# Reshaping a nanobody against a PqqD family protein

The target is a bacterial PqqD family protein: MDILKKKKNLNYLEMHPFRNYEYEFRTENLVDVLVPRFTNKFARKYILPKMKNPFIRANLDELGSYLWLQIDGKTSVAKLIEIMVAKFGETVEPATERVLLFLTQLYKAGFINFLELKKGD

The starting nanobody is: EVQLVESGGGLVQPGGSLRLSCAASGFFNRWYSMSWVRQAPGKGLEWIGRILEVSGTNYNPSLKSLVTISRDNSKNTLYLQMNSLRAEDTATYYCAREGLFFANLDYWGQGTTVTVSS

Computed backbone of the complex, before any changes:
Amino acid sequence: MDILKKKKNLNYLEMHPFRNYEYEFRTENLVDVLVPRFTNKFARKYILPKMKNPFIRANLDELGSYLWLQIDGKTSVAKLIEIMVAKFGETVEPATERVLLFLTQLYKAGFINFLELKKGD
Amino acid sequence: EVQLVESGGGLVQPGGSLRLSCAASGFFNRWYSMSWVRQAPGKGLEWIGRILEVSGTNYNPSLKSLVTISRDNSKNTLYLQMNSLRAEDTATYYCAREGLFFANLDYWGQGTTVTVSS
């Protein structure tokens, strides 16, 4: 899916992702993203708070955990790629393709949105 | 289309060794952490270990001395070397991919059966 289809003249590399979900550390450096079992507005408001297990844990690995922690709505996709290369070097290469794929997957799954795509809601 | 195809299973005598292969297609093996998992007849899944995309391997502590996971990126293939095999190692062996930058398993092979018997 091409995220750029949603906005004319928008450059993916210049976009600013931000997190939609809370997270917890699984270990010192590894992150679990807390994914609500329901994402529907009404279910999140009225059902989810009453559940014993309201979240499914998405386990990020070392690369995903580090990248997730840099996603703050203030850091562009291009800068995120630079940060990953600086931290991991050759082991993250090809960094551009892998980071874009990850962010696109996160967006499709509701883990993140982008400031440039956010609706006034 | 992500596919994982295990091979190299079969009958082996106790104390023997065997190397299983997992041919990957539809993705670059080195981009992902990869795991081996087994299931003995009538039992649940047992994680064997994984090879990380950054470097290194993690093993189930109970199997660590018996197994080695490696890969050949030029062949897009993951390997499981097993030594000093015992009857209790009789199982179907699966390779599985972790999601990109995830530790969760998202695609599995069909498995290859190893039988350790005299």
């Amino acid at each position: 899916m091409d995220i750029l289809k949603k906005k004319k003249n928008l450059n993916y590399l210049e976009m600013h992702p931000f997190r939609n979900y809370e997270y917890e550390f699984r270990t010192e450096n590894l992150v679990d993203v807390l994914v609500p079992r329901f994402t529907n507005k009404f279910a999140r408001k009225y059902i989810l708070p009453k559940m014993k297990n309201p979240f499914i844990r998405a386990n990020l690995d070392e690369l995903g955990s580090y990248l997730w922690l840099q996603i703050d709505g203030k850091t562009s996709v291009a800068k995120l790629i630079e940060i990953m290369v600086a931290k991991f070097g050759e082991t993250v290469e090809p960094a551009t393709e892998r980071v874009l794929l990850f962010l696109t997957q996160l967006y499709k799954a509701g883990f993140i949105n982008f400031l440039e795509l956010k609706k006034g809601d | 289309e992500v596919q994982l195809v295990e091979s190299g299973g079969g009958l082996v005598q106790p104390g023997g060794s065997l190397r299983l292969s997992c041919a990957a297609s539809g993705f670059f093996n080195r981009w992902y952490s990869m795991s081996w998992v087994r299931q003995a007849p009538g039992k649940g899944l047992e994680w064997i270990g994984r090879i990380l995309e950054v470097s290194g391997t993690n093993y189930n502590p109970s199997l660590k001395s018996l197994v080695t996971i490696s890969r050949d990126n030029s062949k897009n293939t993951l390997y499981l070397q097993m030594n000093s095999l015992r009857a209790e190692d009789t199982a179907t062996y699966y390779c599985a991919r972790e999601g990109l930058f995830f530790a969760n398993l998202d695609y599995w092979g069909q498995g290859t059966t190893v039988t350790v018997s005299s």

The site combines a strand and loop at target Asn59 to Asp61 with helical surfaces around Leu63 and Arg98. The nanobody's third binding loop, CDR3, spans these features, with CDR1 and CDR2 adding contacts. Numbering runs sequentially along each chain, without an antibody scheme.

All structures and outcomes here are computed, not measured. Each mutant is compared with the reference, meaning the best design so far.

## 1. Positions 31, 101 and 102

Q: Binder Trp31 touches target Pro94 and Arg98, Phe101 meets target Leu63 and Val99, and Phe102 meets target Leu60 and Leu106. What follows from changing tryptophan 31 to aspartate, phenylalanine 101 to lysine and phenylalanine 102 to histidine?

A: The mutant ranks far lower and has no reliable pose. Polar groups probably suit this greasy surface poorly, though no single replacement can be blamed.

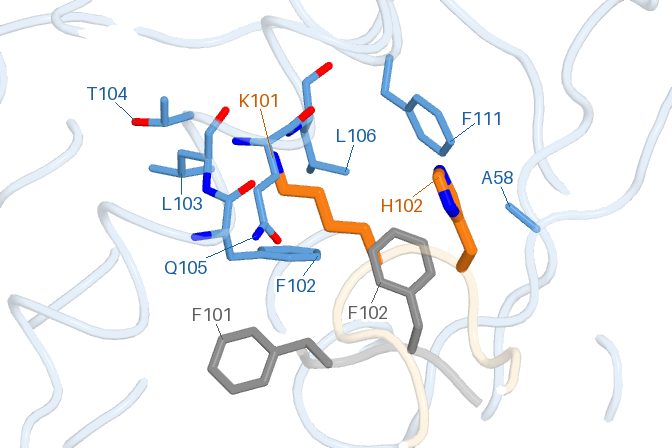
Phenylalanine 101 to lysine and phenylalanine 102 to histidine, overlaid on the reference pose near target Phe102 and Leu106, with old side chains gray, new ones orange and target residues blue. In every panel, a dashed line is a polar contact in that particular model; the text follows the consensus of the predictions, so the two can differ.

## 2. Position 53

Q: Binder Glu53 rests on target Leu63, near the similarly charged Asp61. What about glutamate 53 to threonine?

A: The predicted effect is negative, and the binder's placement becomes uncertain. Removing a possible repulsion is not enough here.

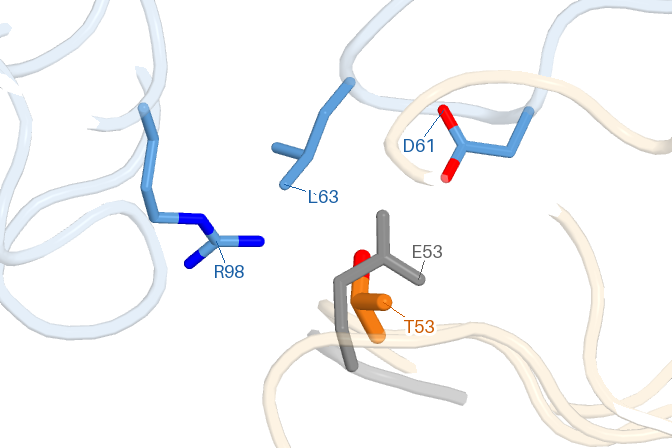
Glutamate 53 to threonine, with target Asp61, Leu63 and Arg98.

## 3. Position 31

Q: Binder Trp31 covers target Pro94, Glu97, Arg98 and Leu101. How does tryptophan 31 to leucine fare?

A: It scores below the reference, without a dependable pose. This version of the interface may need the broad ring.

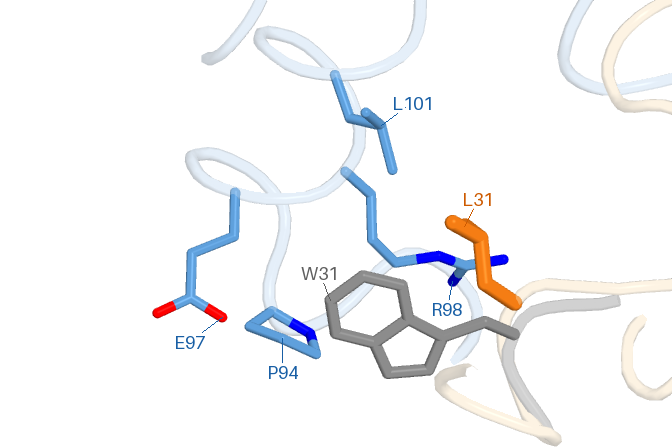
Tryptophan 31 to leucine, overlaid near target Pro94 and Arg98.

## 4. Position 103

Q: Binder Ala103 touches target Asn59, and their backbones share a hydrogen bond. What does alanine 103 to methionine do?

A: It gives a poorer predicted binder. With no trustworthy pose, the cause is unclear.

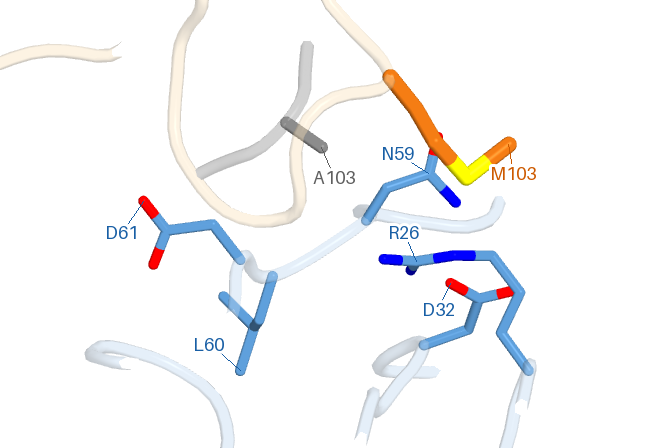
Alanine 103 to methionine, overlaid near target Arg26 and Asn59.

## 5. Position 103

Q: And alanine 103 to glycine, removing the methyl group beside target Asn59?

A: This also ranks lower, its placement unresolved. Glycine's flexibility may loosen the backbone pairing.

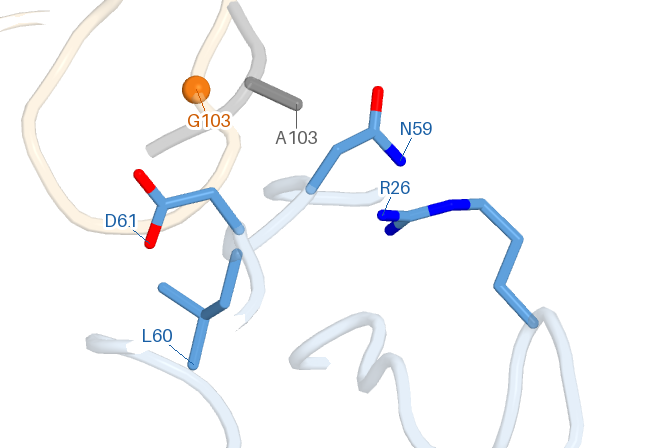
Alanine 103 to glycine, overlaid near target Asn59 and Asp61.

## 6. Position 100

Q: Binder Leu100 lies against target Arg98, Leu101 and Phe102. What comes of leucine 100 to glutamate?

A: The mutant ranks far worse, and no convincing pose emerges. Burying a charge probably costs more than pairing with the arginine could repay.

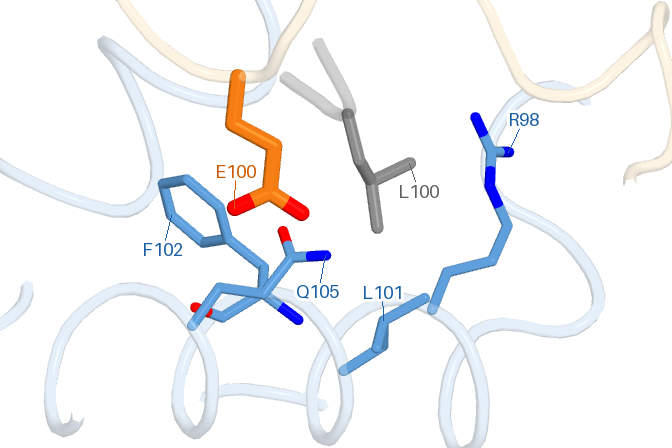
Leucine 100 to glutamate, overlaid near target Arg98, Leu101 and Phe102.

## 7. Positions 33, 53 and 55

Q: Binder Ser33 grazes target Asp61, Glu53 sits near that same aspartate, and Ser55 has no lasting contact. What if we combine serine 33 to tryptophan, glutamate 53 to threonine and serine 55 to glycine?

A: This mutant ranks far higher and becomes the reference. Trp33 rests on target Leu63 and Thr91. Thr53 touches target Arg98 and hydrogen-bonds to the Glu93 backbone, while Gly55 brushes target Glu90. Binder Tyr32 and Val54 gain contacts with target Leu101 and Glu93, respectively, as binder Phe102 leaves target Leu106 and Phe111.

A broader grip by CDR1 and CDR2 is the likely reason. Thr53 alone ranks lower, so it seems to need its companions, whose contributions cannot be separated.

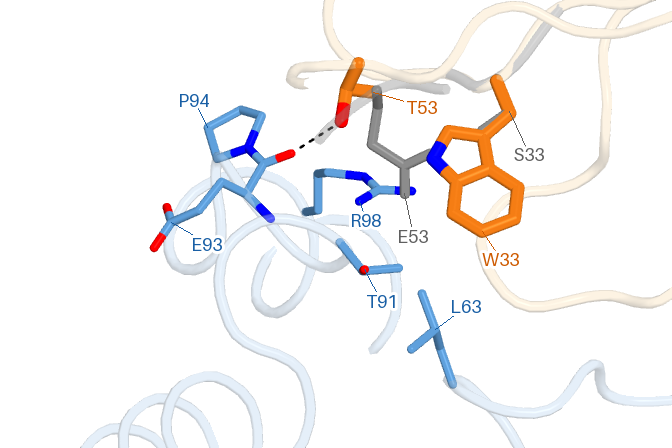
Serine 33 to tryptophan and glutamate 53 to threonine near target Leu63, Thr91 and Glu93, with the old binder overlaid on the new pose.

## 8. Position 101

Q: Binder Phe101 nestles among target Leu63, Gly64, Leu67, Val92, Arg98, Val99 and Phe102, its backbone bonded to that of Asp61. How does phenylalanine 101 to tryptophan compare?

A: It scores far below the reference. Tryptophan keeps those contacts and also reaches target Met84, so contacts alone don't explain the drop. The larger ring may strain the fit.

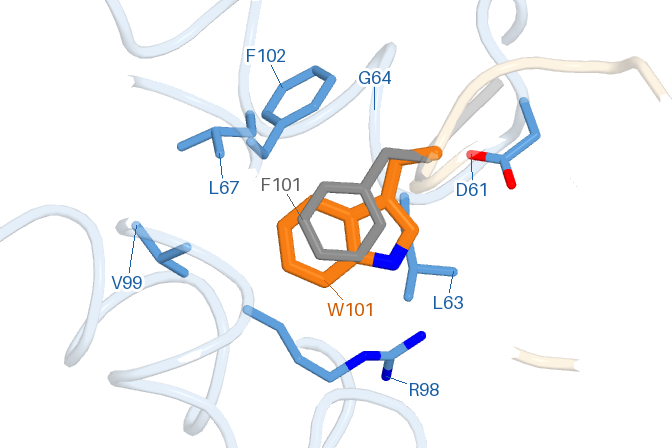
Phenylalanine 101 to tryptophan, with target Leu63, Leu67 and Val99.

## 9. Position 102

Q: Binder Phe102 contacts the target's Leu60 and Phe102. What is the effect of phenylalanine 102 to glutamine?

A: The predicted effect is strongly negative, leaving no credible pose. A polar amide is probably a poor partner for these hydrophobic residues.

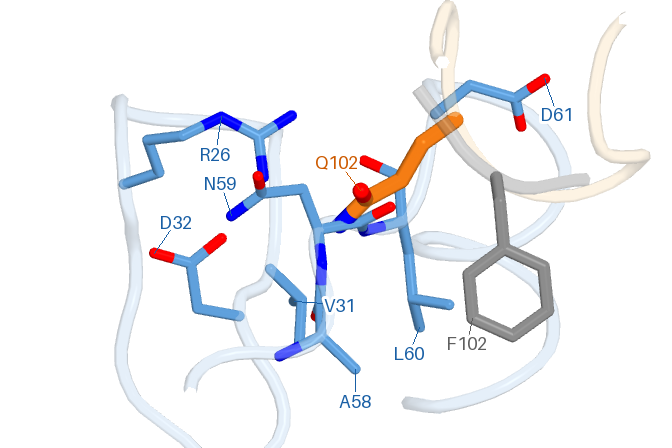
Phenylalanine 102 to glutamine, overlaid near target Ala58 and Leu60.

## 10. Position 53

Q: Binder Thr53 bonds to the target's Glu93 backbone and touches Arg98. What about threonine 53 to arginine?

A: It ranks far lower and cannot be placed reliably. A long, positive side chain may lose the hydrogen bond and repel target Arg98.

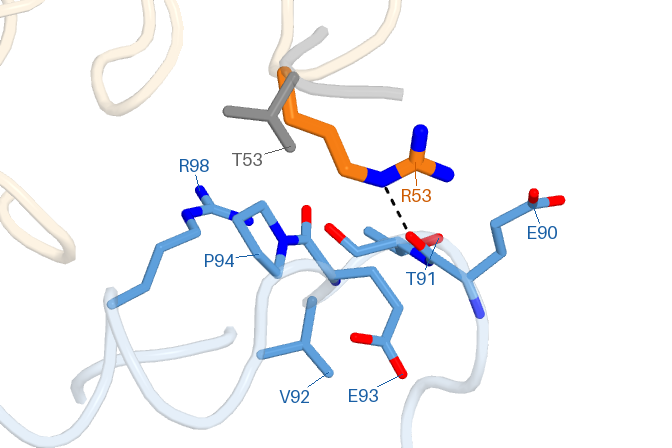
Threonine 53 to arginine, with target Glu93 and Arg98.

## 11. Position 101

Q: Binder Phe101 occupies the pocket lined by target Leu63, Leu67 and Val99. How does phenylalanine 101 to valine fare?

A: The result is a far poorer predicted binder with no settled pose. Valine is hydrophobic but probably too short to fill the space.

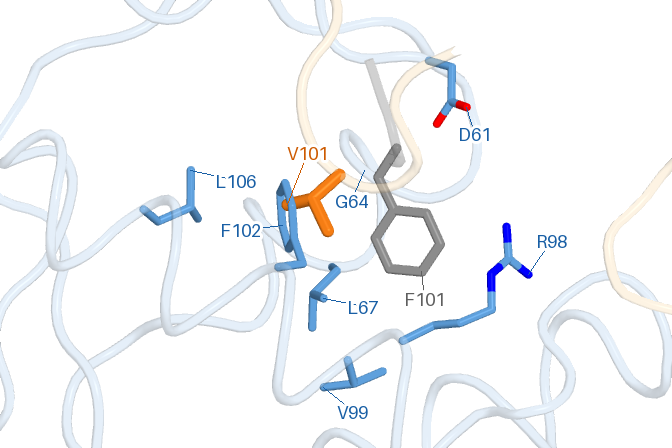
Phenylalanine 101 to valine, overlaid near target Leu67 and Val99.

## 12. Position 28

Q: Binder Phe28, in CDR1, has no consistent contact with the target. What does phenylalanine 28 to threonine do?

A: It ranks better and is carried forward. Thr28 makes no lasting contact either, but binder Trp31 gains packing against target Pro94 and Arg98. Meanwhile, binder Tyr32 loses a hydrogen bond to target Gln105, and Val54 parts from target Glu93. The benefit seems indirect, perhaps through the shape of CDR1.

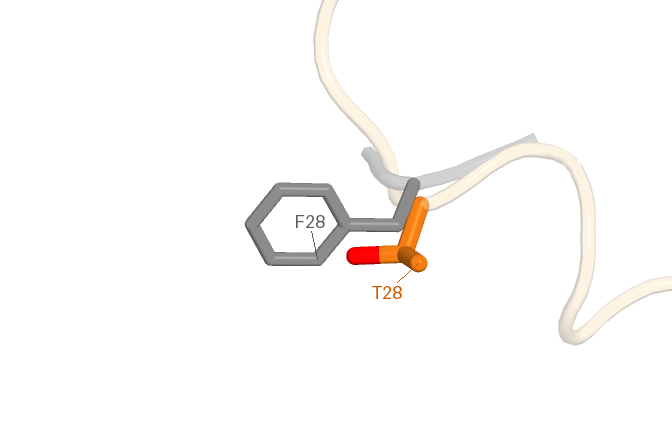
Phenylalanine 28 to threonine, with no target residue close enough to draw.

## 13. Position 31

Q: Binder Trp31 now lies across target Pro94, Glu97, Arg98 and Leu101. How does tryptophan 31 to leucine fare in this setting?

A: It scores above the reference and takes its place. Leu31 gives up target Leu101 but keeps the other contacts, including a hydrogen bond from its backbone to Arg98. Binder Arg30 gains a salt bridge with target Glu97, and the Tyr32 and Val54 contacts just lost return.

The same replacement ranks lower in mutant 3. With the surrounding loops remodelled, a smaller side chain may now let its neighbours settle.

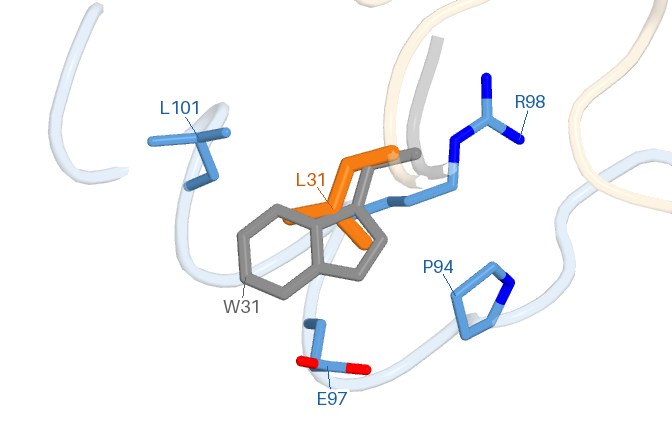
Tryptophan 31 to leucine, with target Pro94, Glu97 and Arg98.

## 14. Position 102

Q: Binder Phe102 still meets target Leu60 and Phe102. What follows from phenylalanine 102 to methionine?

A: The ranking is essentially unchanged, so the reference stays. Methionine keeps target Leu60 and trades Phe102 for Ala58, suggesting that hydrophobicity matters more here than a ring.

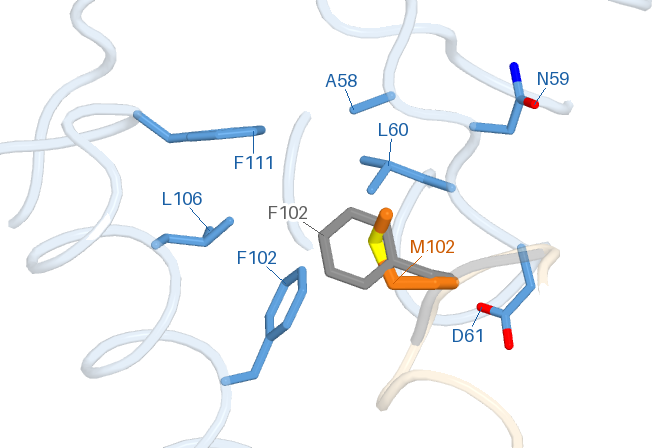
Phenylalanine 102 to methionine, with target Ala58, Leu60 and Phe102.

## 15. Position 101

Q: Binder Phe101 sits between the target helices bearing Leu67 and Val99. What about phenylalanine 101 to arginine?

A: The mutant ranks far worse, with its position undetermined. This largely nonpolar pocket probably cannot accommodate a charge.

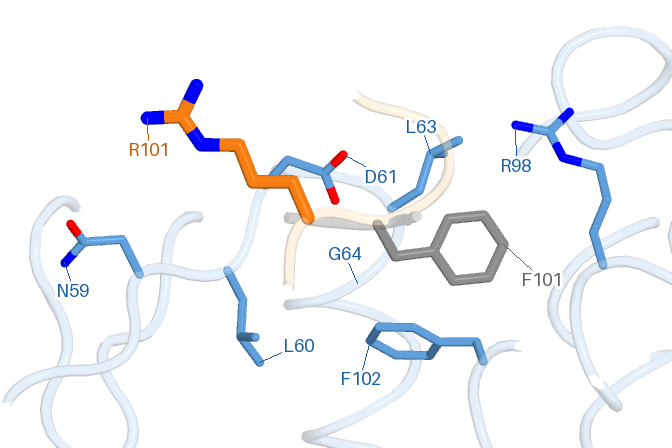
Phenylalanine 101 to arginine, overlaid near target Asp61, Leu63 and Arg98.

## 16. Position 103

Q: Binder Ala103 pairs backbones with target Asn59 and also touches Asp61. How does alanine 103 to arginine compare?

A: It scores about level and is not kept. Arg103 preserves these contacts while approaching the target's likewise positive Arg26. The intact backbone bond may explain the tolerance.

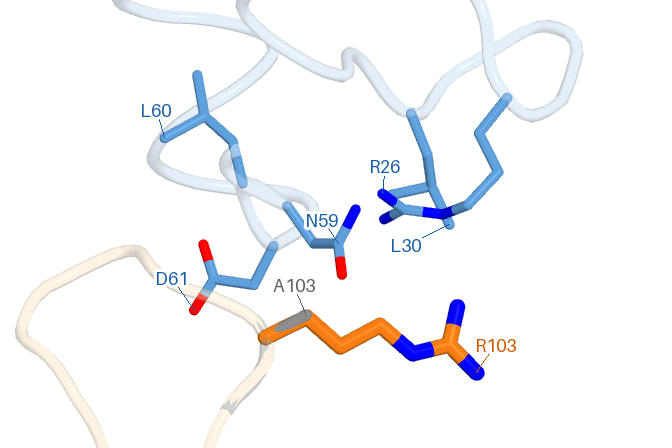
Alanine 103 to arginine, with target Arg26, Asn59 and Asp61.

## What this target wants

The best design is mutant 13, which carries Thr28, Leu31, Trp33, Thr53 and Gly55: EVQLVESGGGLVQPGGSLRLSCAASGFTNRLYWMSWVRQAPGKGLEWIGRILTVGGTNYNPSLKSLVTISRDNSKNTLYLQMNSLRAEDTATYYCAREGLFFANLDYWGQGTTVTVSS

It ranks far above the start, and its interface is confidently predicted.

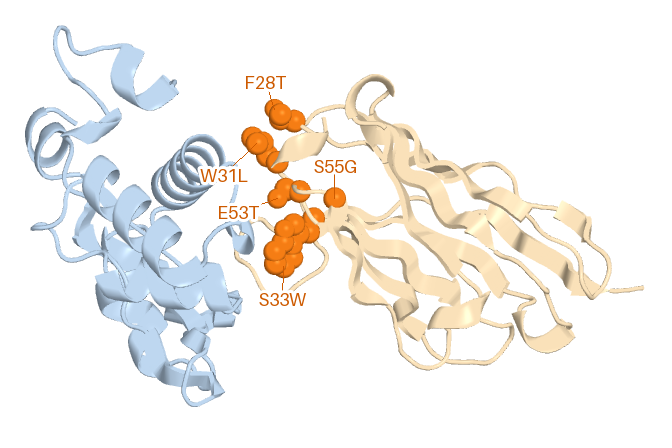
The final complex, with the target pale blue, the binder pale orange and side chains that differ from the start as orange spheres.

The predictions favor a hydrophobic core in CDR3. Binder Phe101 fits between the target's helices, where tryptophan, valine and arginine all rank far lower. Beside it, position 100 favors leucine over glutamate, and position 102 accepts phenylalanine or methionine. Ala103 pairs with the target's backbone. Arginine is tolerated there in the final design, while methionine and glycine rank lower in the starting one.

Around that core, the predictions favor binder Trp33, a small hydrogen-bonding Thr53 and Gly55 as a set, along with threonine at 28. In that setting leucine suits position 31, with Arg30 and Tyr32 making polar links to target Glu97 and Gln105. They disfavor charged or polar side chains at binder positions 100 to 102, and arginine at 53.